User: The target is 2-phospho-L-lactate guanylyltransferase from Alphaproteobacteria.

Target sequence: MIRPTLVVMVKEPRAGRVKTRLGRDISQTAAAWWFRHQCTRLLRRLDDPRWHLFLAVSPDRAGLTSRKWPAHLPRLPQGQGDLGDRMARIFRSLPGPTAIIGADIPGIQPDHIARAFRALGQNDAVFGPAHDGGYWLIGLKHTPPATLFQNTRWSTEHALTDTIATLPGKRIALIDTLRDVDTAADLPRIF

Starting minibinder: SNEENLTRMRDLLDSLQVAAKVYREEPLPRVHHSIMFTAQAIENAAKSMRGPSEEQKRQRDEILKKAAEIMKEHMEFVDMLNQ

Predicted starting complex, target first:
Amino acid sequence: MIRPTLVVMVKEPRAGRVKTRLGRDISQTAAAWWFRHQCTRLLRRLDDPRWHLFLAVSPDRAGLTSRKWPAHLPRLPQGQGDLGDRMARIFRSLPGPTAIIGADIPGIQPDHIARAFRALGQNDAVFGPAHDGGYWLIGLKHTPPATLFQNTRWSTEHALTDTIATLPGKRIALIDTLRDVDTAADLPRIF
Amino acid sequence: SNEENLTRMRDLLDSLQVAAKVYREEPLPRVHHSIMFTAQAIENAAKSMRGPSEEQKRQRDEILKKAAEIMKEHMEFVDMLNQ
């Protein structure tokens, strides 16, 4: 049995580029620093022998050279295109089972990832729904169909539903629903 | 399937080319590490092909040849830096 692969999509956090209302509640520099700190903690927490841990980096050059992420983790450049193009490229590059998460949900735990891979034992795809109609995790047992992510409305409440629609005839599992950080009230007091 | 493995090899070859170019401009150990992992992933995808057609063999071998050329140049550059 091939050990599954967890891929964390990471990008350079910059002031004014942290999504949501968080940048309006505190300085945008502080928000970027907080996301970088949480990403580092997440990567350490998810470095687990039950799976291979990879980074998918963006932009390609800055991500490949960045000192902010652990040097021992292999890095794949995300390449060009929208989010769907990048995720499909990741899935095509790996034999599966493969799960992709973003780095912006600090509540992700190893048991969530383990549950996702267990669901792929009986299903073709697994999703971790986000509160906002998107998803924090997508996993596939095998190489994706060419239709995956076609016409998906990114950054909308429809993203999960649209993505599932691109997997006709596939068995789909849903696992834990998780929330991203959206306001300063969501930040831990001690940081 | 063999077509899935060929697609995987092509995508990984593109990733290898990007990383090798970056290494030439900034020769960091972590970039070298990613190059070595990517090259091994190409080999593993090739080994996973079962009963390939003659055309699939040709495509596999073409990708392997290109990857080998990139790796040869990369290792020569690494050796030069260590002198």
């Amino acid at each position: 049995m091939i050990r599954p692969t967890l891929v964390v999509m990471v990008k350079e956090p910059r002031a004014g580029r942290v999504k949501t209302r968080l940048g309006r509640d505190i300085s945008q520099t502080a928000a970027a620093w907080w996301f970088r700190h949480q990403c580092t903690r997440l990567l350490r927490r998810l470095d687990d022998p039950r799976w291979h841990l990879f980074l998918a980096v963006s932009p390609d050059r800055a991500g490949l050279t960045s000192r902010k992420w652990p040097a021992h983790l292999p890095r794949l450049p995300q390449g060009q295109g929208d989010l769907g193009d990048r995720m499909a490229r990741i899935f095509r590059s790996l034999p599966g089972p493969t799960a992709i998460i973003g780095a912006d949900i600090p509540g992700i735990q190893p048991d969530h990832i383990a549950r996702a891979f267990r669901a792929l034992g009986q299903n073709d795809a697994v999703f971790g729904p986000a509160h906002d109609g998107g998803y924090w995790l997508i996993g596939l047992k095998h190489t994706p169909p060419a239709t995956l992510f076609q016409n998906t409305r990114w950054s909308t409440e429809h993203a999960l539903t649209d993505t599932i629609a691109t997997l006709p005839g596939k068995r789909i599992a849903l696992i834990d629903t998780l929330r991203d950080v959206d306001t300063a009230a969501d930040l831990p007091r001690i940081f | 399937s063999n077509e899935e493995n060929l697609t995987r090899m092509r995508d990984l070859l593109d990733s290898l080319q990007v990383a090798a170019k970056v290494y030439r401009e900034e020769p960091l150990p972590r970039v070298h590490h990613s190059i070595m992992f990517t090259a091994q992933a190409i080999e593993n995808a090739a080994k996973s092909m079962r009963g390939p057609s003659e055309e699939q063999k040709r495509q596999r071998d073409e990708i392997l040849k290109k990857a080998a050329e990139i790796m040869k140049e990369h290792m020569e550059f690494v050796d030069m830096l260590n002198q």

Model: Every structure and effect on binding here is a computational prediction, not a measurement.

User: Binder Glu4, in helix 1, rests against target Thr143, and binder Phe37, in helix 2, against target Pro74. What's the verdict on E4F+F37K?

Model: Unfavourable, with weaker predicted binding. No reliable bound arrangement emerges, and neither swap can be blamed alone.

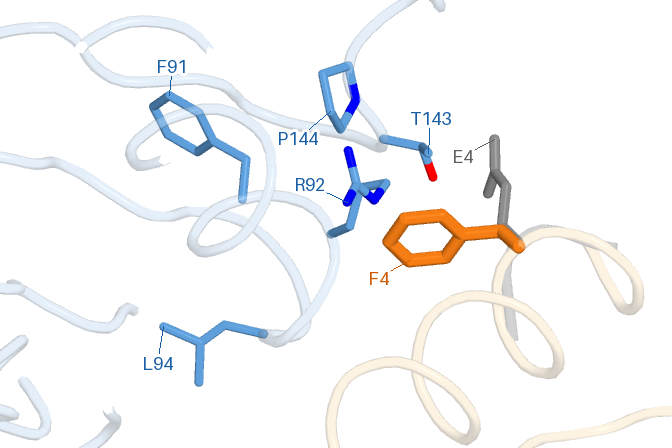
E4F near target Arg92 and Thr143, with the old side chain gray, the new one orange and target residues blue. Each close-up shows one of several predicted models, with close polar atoms joined by dashes; the text follows the consensus of the predictions, so the two can differ.

User: Binder Arg8, in helix 1, lies along target residues Arg92 to Pro95, hydrogen-bonding to Arg92's backbone and to Thr143. Briefly: R8L and binding?

Model: It is predicted to impair it severely. The binder's placement becomes uncertain, probably because leucine's side chain cannot supply those hydrogen bonds.

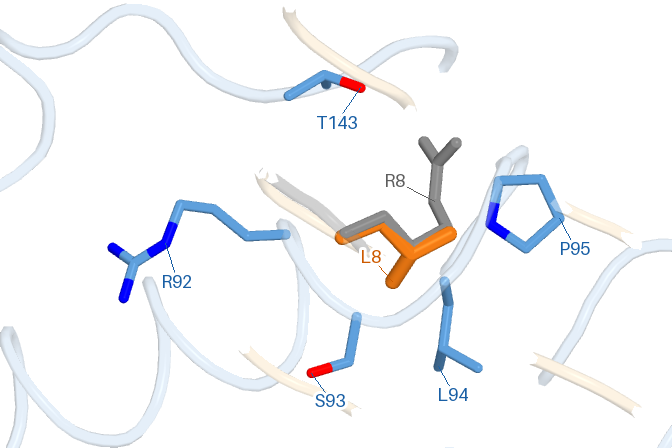
R8L laid onto the earlier pose, beside target Arg92 and Thr143.

User: Binder Phe37 meets target Pro74. Is the F37Y variant a stronger binder than the best design so far?

Model: No, it is modelled as much weaker, with no dependable pose. The added hydroxyl may suit this nonpolar contact poorly.

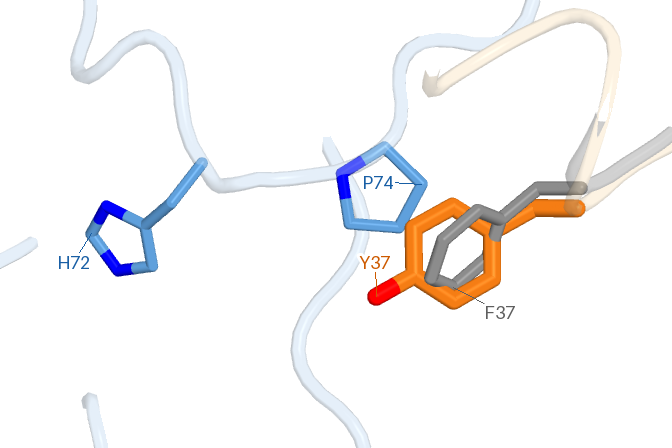
F37Y beside target His72 and Pro74.

User: Binder Arg30, in helix 2, hydrogen-bonds to the backbone of target Thr65 and Ser66, close to target Arg67, Ala71 and Arg75. Can R30Q be regarded as beneficial?

Model: Yes, the predicted benefit is large, and the swap is carried forward. Gln30 keeps those hydrogen bonds and nestles against target Ala71 and Arg75. Being neutral, it likely escapes repulsion from the target's arginines.

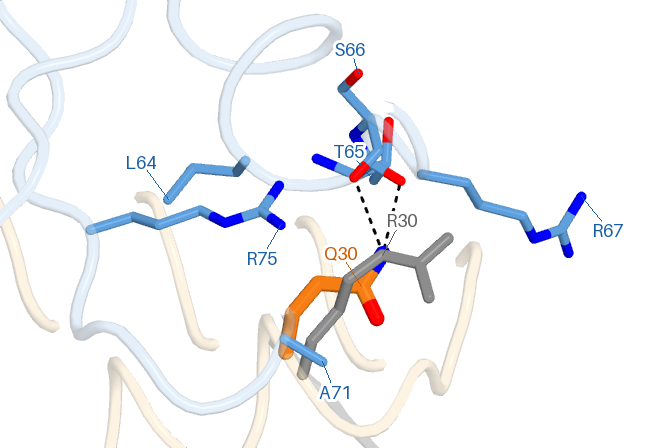
R30Q among target Thr65, Ser66, Arg67 and Arg75.

User: Binder Glu4 touches target Thr143. Would E4M be a step backward?

Model: Yes, computed binding worsens. Met4 still touches Thr143, and binder Arg8 gains contact with target Arg92, so the contacts don't explain the loss.

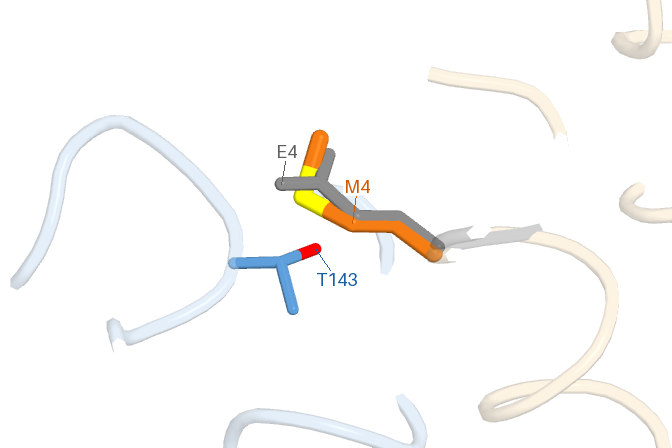
E4M beside target Thr143.

User: Glu26, in the binder's loop, forms a salt bridge with target Arg61 and touches target Thr65, while binder Phe37 meets target Pro74. What's the verdict on E26K+F37A?

Model: Neutral. Predicted binding is about the same, and the pair is not kept. Lys26 retains Thr65 but loses the bridge, while Ala37 and now binder His33 touch Pro74. Both swaps may matter little, or they may cancel.

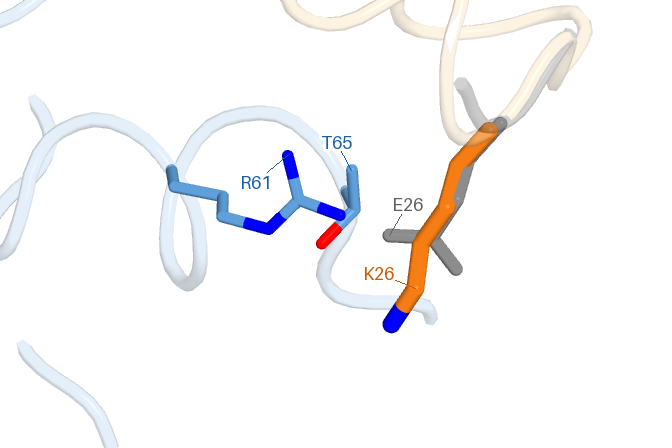
E26K beside target Arg61 and Thr65.

User: Binder Ser34, in helix 2, hydrogen-bonds to the backbone of target Arg75. Briefly: S34W and binding?

Model: A large predicted loss, with no trustworthy pose. Tryptophan is probably too bulky where serine approaches the target's backbone so closely.

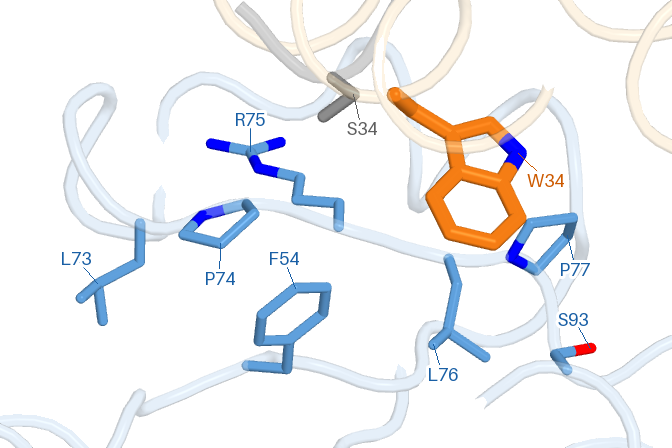
S34W near target Pro74, Arg75 and Leu76.

User: Binder Ala41, in helix 2, makes no consistent target contact. Is the A41L variant stronger than the best design so far?

Model: Yes, it is predicted to be stronger, so A41L joins R30Q. Leu41 just grazes target Ser93 and Leu94, and binder Phe37 gains contact with target Leu76. The longer nonpolar side chain may fill a gap at the interface's edge.

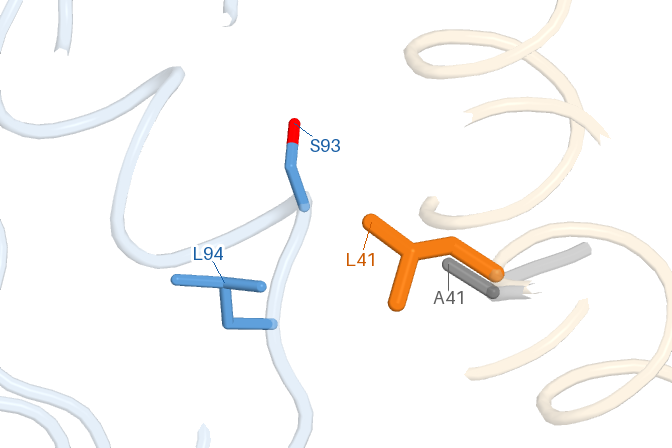
A41L beside target Ser93 and Leu94.

User: Binder Glu4 touches target Thr143, and binder Phe37 now lies against target Phe54, Pro74 and Leu76. Can E4A+F37V be regarded as beneficial?

Model: Yes, modelled binding improves, and both swaps are kept. Ala4 retains Thr143, Val37 retains Phe54 and Pro74, and binder Leu41 now reaches Phe54. Smaller side chains may let the helices settle closer, though neither swap can be credited alone.

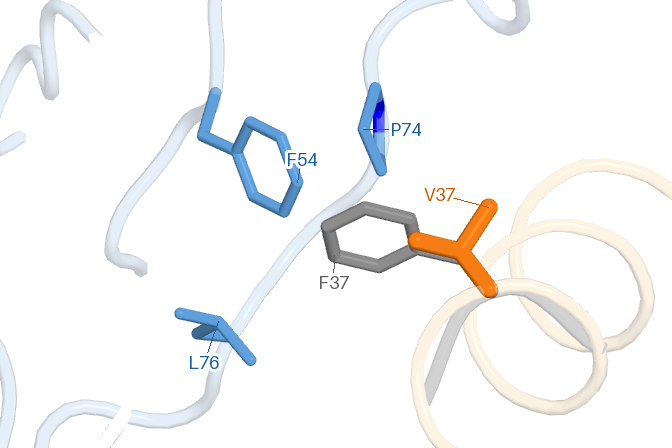
F37V beside target Phe54, Pro74 and Leu76.

User: Binder Leu12, in helix 1, sits against target Ser93. Would L12Q be a step backward?

Model: Yes, predicted binding worsens sharply. Gln12 keeps the contact and even hydrogen-bonds to Ser93's backbone. That bond may not repay the cost of taking a polar amide out of water.

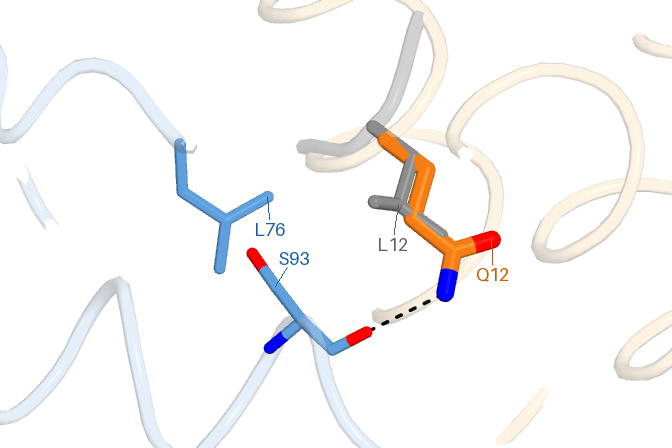
L12Q beside target Leu76 and Ser93.

User: Leu28, in the binder's loop, touches target Thr65, and binder Ser34 bonds to target Arg75's backbone. What's the verdict on L28Y+S34D?

Model: Very unfavourable, with much weaker binding expected. Both new residues keep those contacts, but binder Val31 loses target Thr65, and binder His33 loses target His72. A bulkier loop or a partly buried charge could be displacing helix 2.

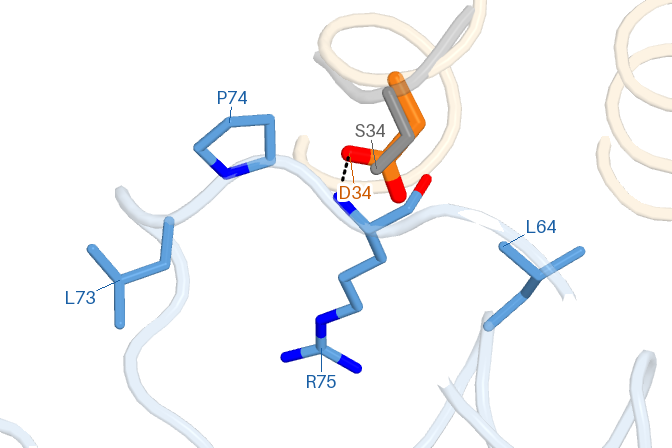
S34D near target Leu64, Pro74 and Arg75.

User: Binder Ser15, in helix 1, meets target Pro77, and binder Ser34 holds target Arg75's backbone. Briefly: S15L+S34W and binding?

Model: The pair impairs it in the prediction. Leu15 keeps Pro77, and Trp34 spreads across target Phe54, Leu64 and Pro74 to Pro77, without serine's hydrogen bond. Binder Arg8 loses packing against target Arg92 and Pro95, as does binder Leu12 against target Ser93, suggesting that the extra bulk levers helix 1 away.

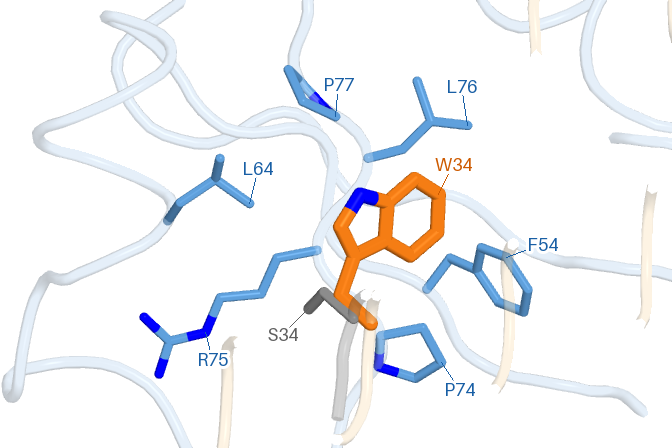
S34W among target Phe54, Leu64, Arg75 and Pro77.

User: In helix 1, binder Thr7 brushes target Arg92, and binder Val22 contacts target Arg61 and Leu64. Is T7G+V22L stronger than the best design so far?

Model: No, it is computed to be far weaker. Gly7 has no lasting contact, while Leu22 adds target Thr65. Binder Glu26 switches its salt bridge from target Arg61 to Arg67, and binder Arg8 and Leu12 lose packing against target Arg92 and Ser93, respectively. Glycine may loosen the helix, or leucine may shift it.

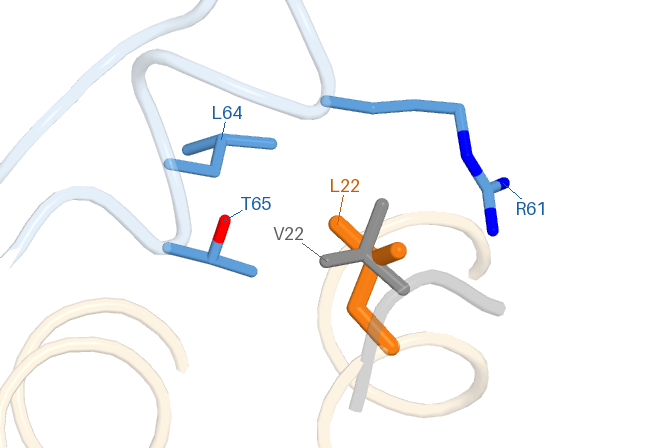
V22L beside target Arg61, Leu64 and Thr65.

User: Binder Val18, in helix 1, only skims target Asp60, Leu64 and Pro77. Can V18E be regarded as beneficial?

Model: No, it is predicted to be detrimental. Glu18 presses against Asp60, and binder Val22 loses Leu64. Repulsion between the negative charges plausibly contributes.

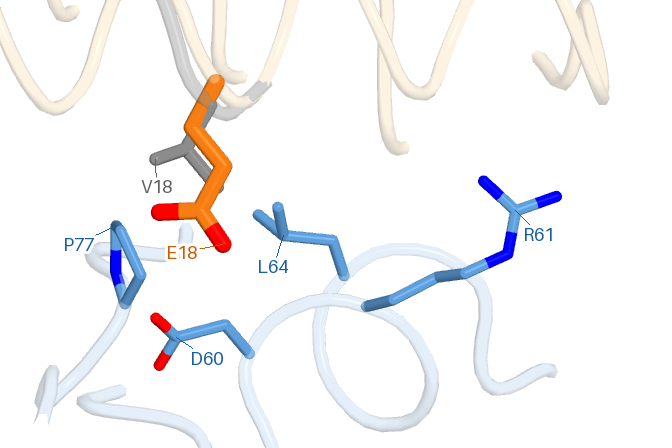
V18E near target Asp60, Leu64 and Pro77.

User: Binder Ser34 lies against target Arg75, bonding to its backbone. Would S34E be a step backward?

Model: Yes, modelled binding falls steeply, and no convincing pose appears. As with aspartate and tryptophan, the space seems too tight for the replacement.

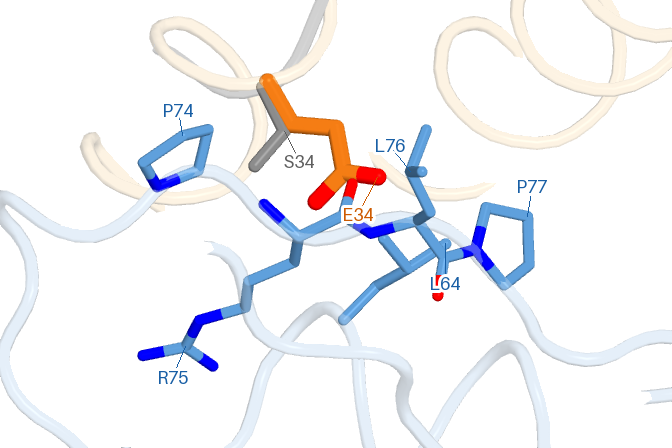
S34E laid onto the earlier pose, near target Pro74, Arg75 and Leu76.

User: Binder Arg8 hydrogen-bonds to target Thr143 and the backbone of target Arg92 and Leu94, while binder Val37 touches target Phe54 and Pro74. What's the verdict on R8K+V37M?

Model: Unfavourable, with far weaker predicted binding. Met37 keeps both contacts, whereas Lys8 touches target Arg92 and Ser93 without any hydrogen bonds. Positive charge alone probably cannot replace arginine's branched donor group, though methionine may share the blame.

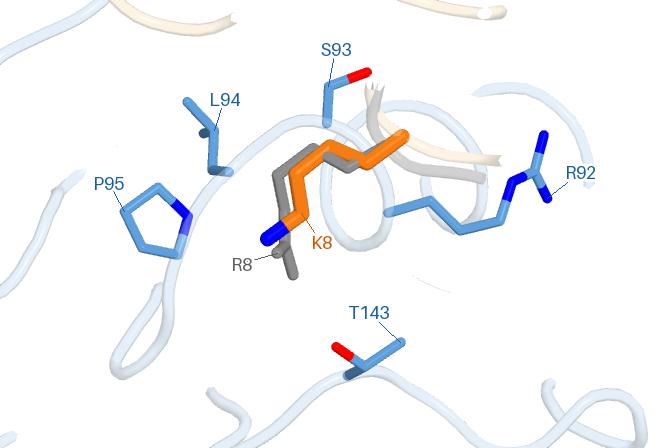
R8K beside target Arg92, Leu94 and Thr143.

User: Binder Leu12 rests on target Ser93. Briefly: L12M and binding?

Model: It is expected to impair it. Met12 keeps Ser93 and adds target Leu76, so the contacts offer no explanation. Leucine's branched, less flexible shape may simply fit better.

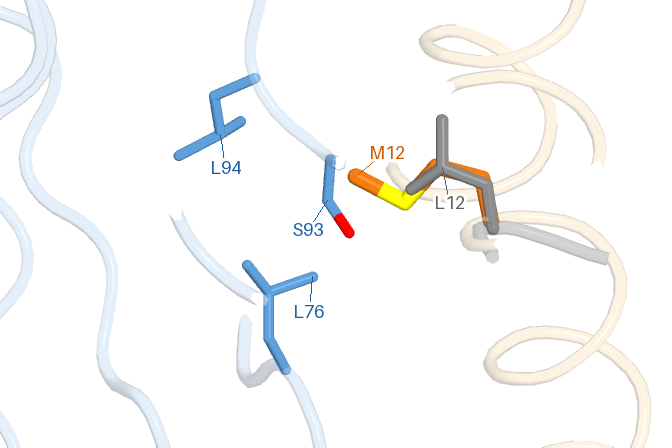
L12M near target Leu76, Ser93 and Leu94.

User: Binder Val18 lightly touches target Asp60, Leu64 and Pro77, while binder Glu26 bridges to target Arg61 and meets target Thr65. Is V18K+E26L stronger than the best design so far?

Model: No, it is predicted to be weaker. Lys18 gains a salt bridge with Asp60, while Leu26 keeps only Thr65. The new bridge may not make up for the lost one, or position 18 may disfavour long side chains of either charge.

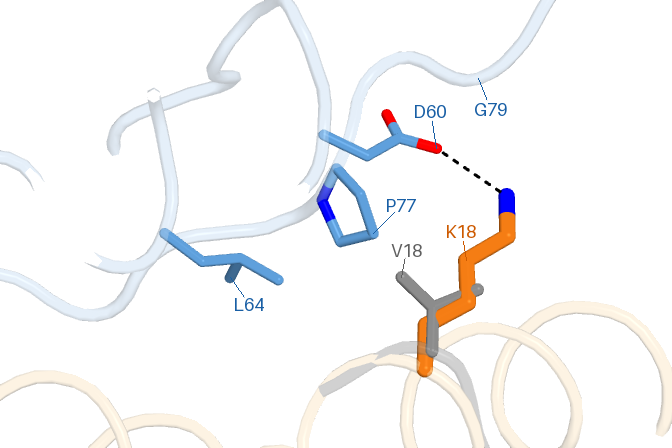
V18K near target Asp60, Leu64 and Pro77.

User: Which design is best overall?

Model: The one carrying E4A+R30Q+F37V+A41L. It has a confidently modelled interface and is predicted to bind far better than the start.

Its sequence: SNEANLTRMRDLLDSLQVAAKVYREEPLPQVHHSIMVTAQLIENAAKSMRGPSEEQKRQRDEILKKAAEIMKEHMEFVDMLNQ

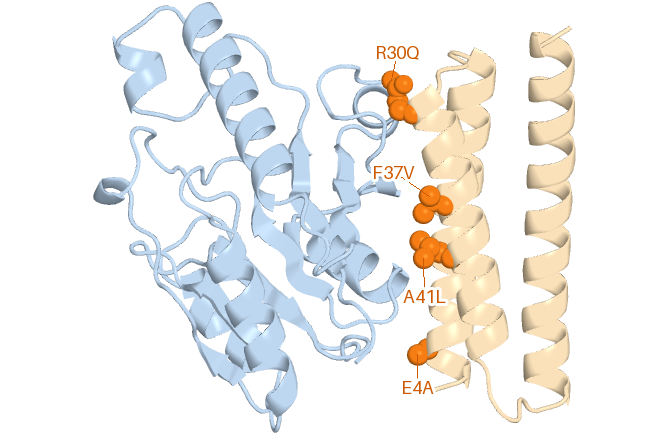
The final complex, with the target pale blue, the binder pale orange and the side chains of E4A+R30Q+F37V+A41L as orange spheres.

User: What does this target want from a binder?

Model: The predictions favour hydrogen bonds to the target's backbone from three binder positions: arginine at 8, neutral glutamine at 30 amid the target's arginines, and a small serine at 34. They also favour moderately sized nonpolar side chains, with binder Leu12 against target Ser93, and binder Val37 and Leu41 around target Phe54. Binder Ala4 and Val37 are supported only as a pair. The best design also keeps salt bridges from binder Asp11 to target Arg92 and from binder Glu25 and Glu26 to target Arg61, though no swap isolates their worth.

On the binder, the predictions argue against replacing Arg8 or Leu12, and against arginine at 30, bulk or negative charge at 34, tyrosine at 37, large nonpolar residues at 4 and probably charge at 18. Extra contacts alone do not ensure better predicted binding, especially when existing ones are lost elsewhere.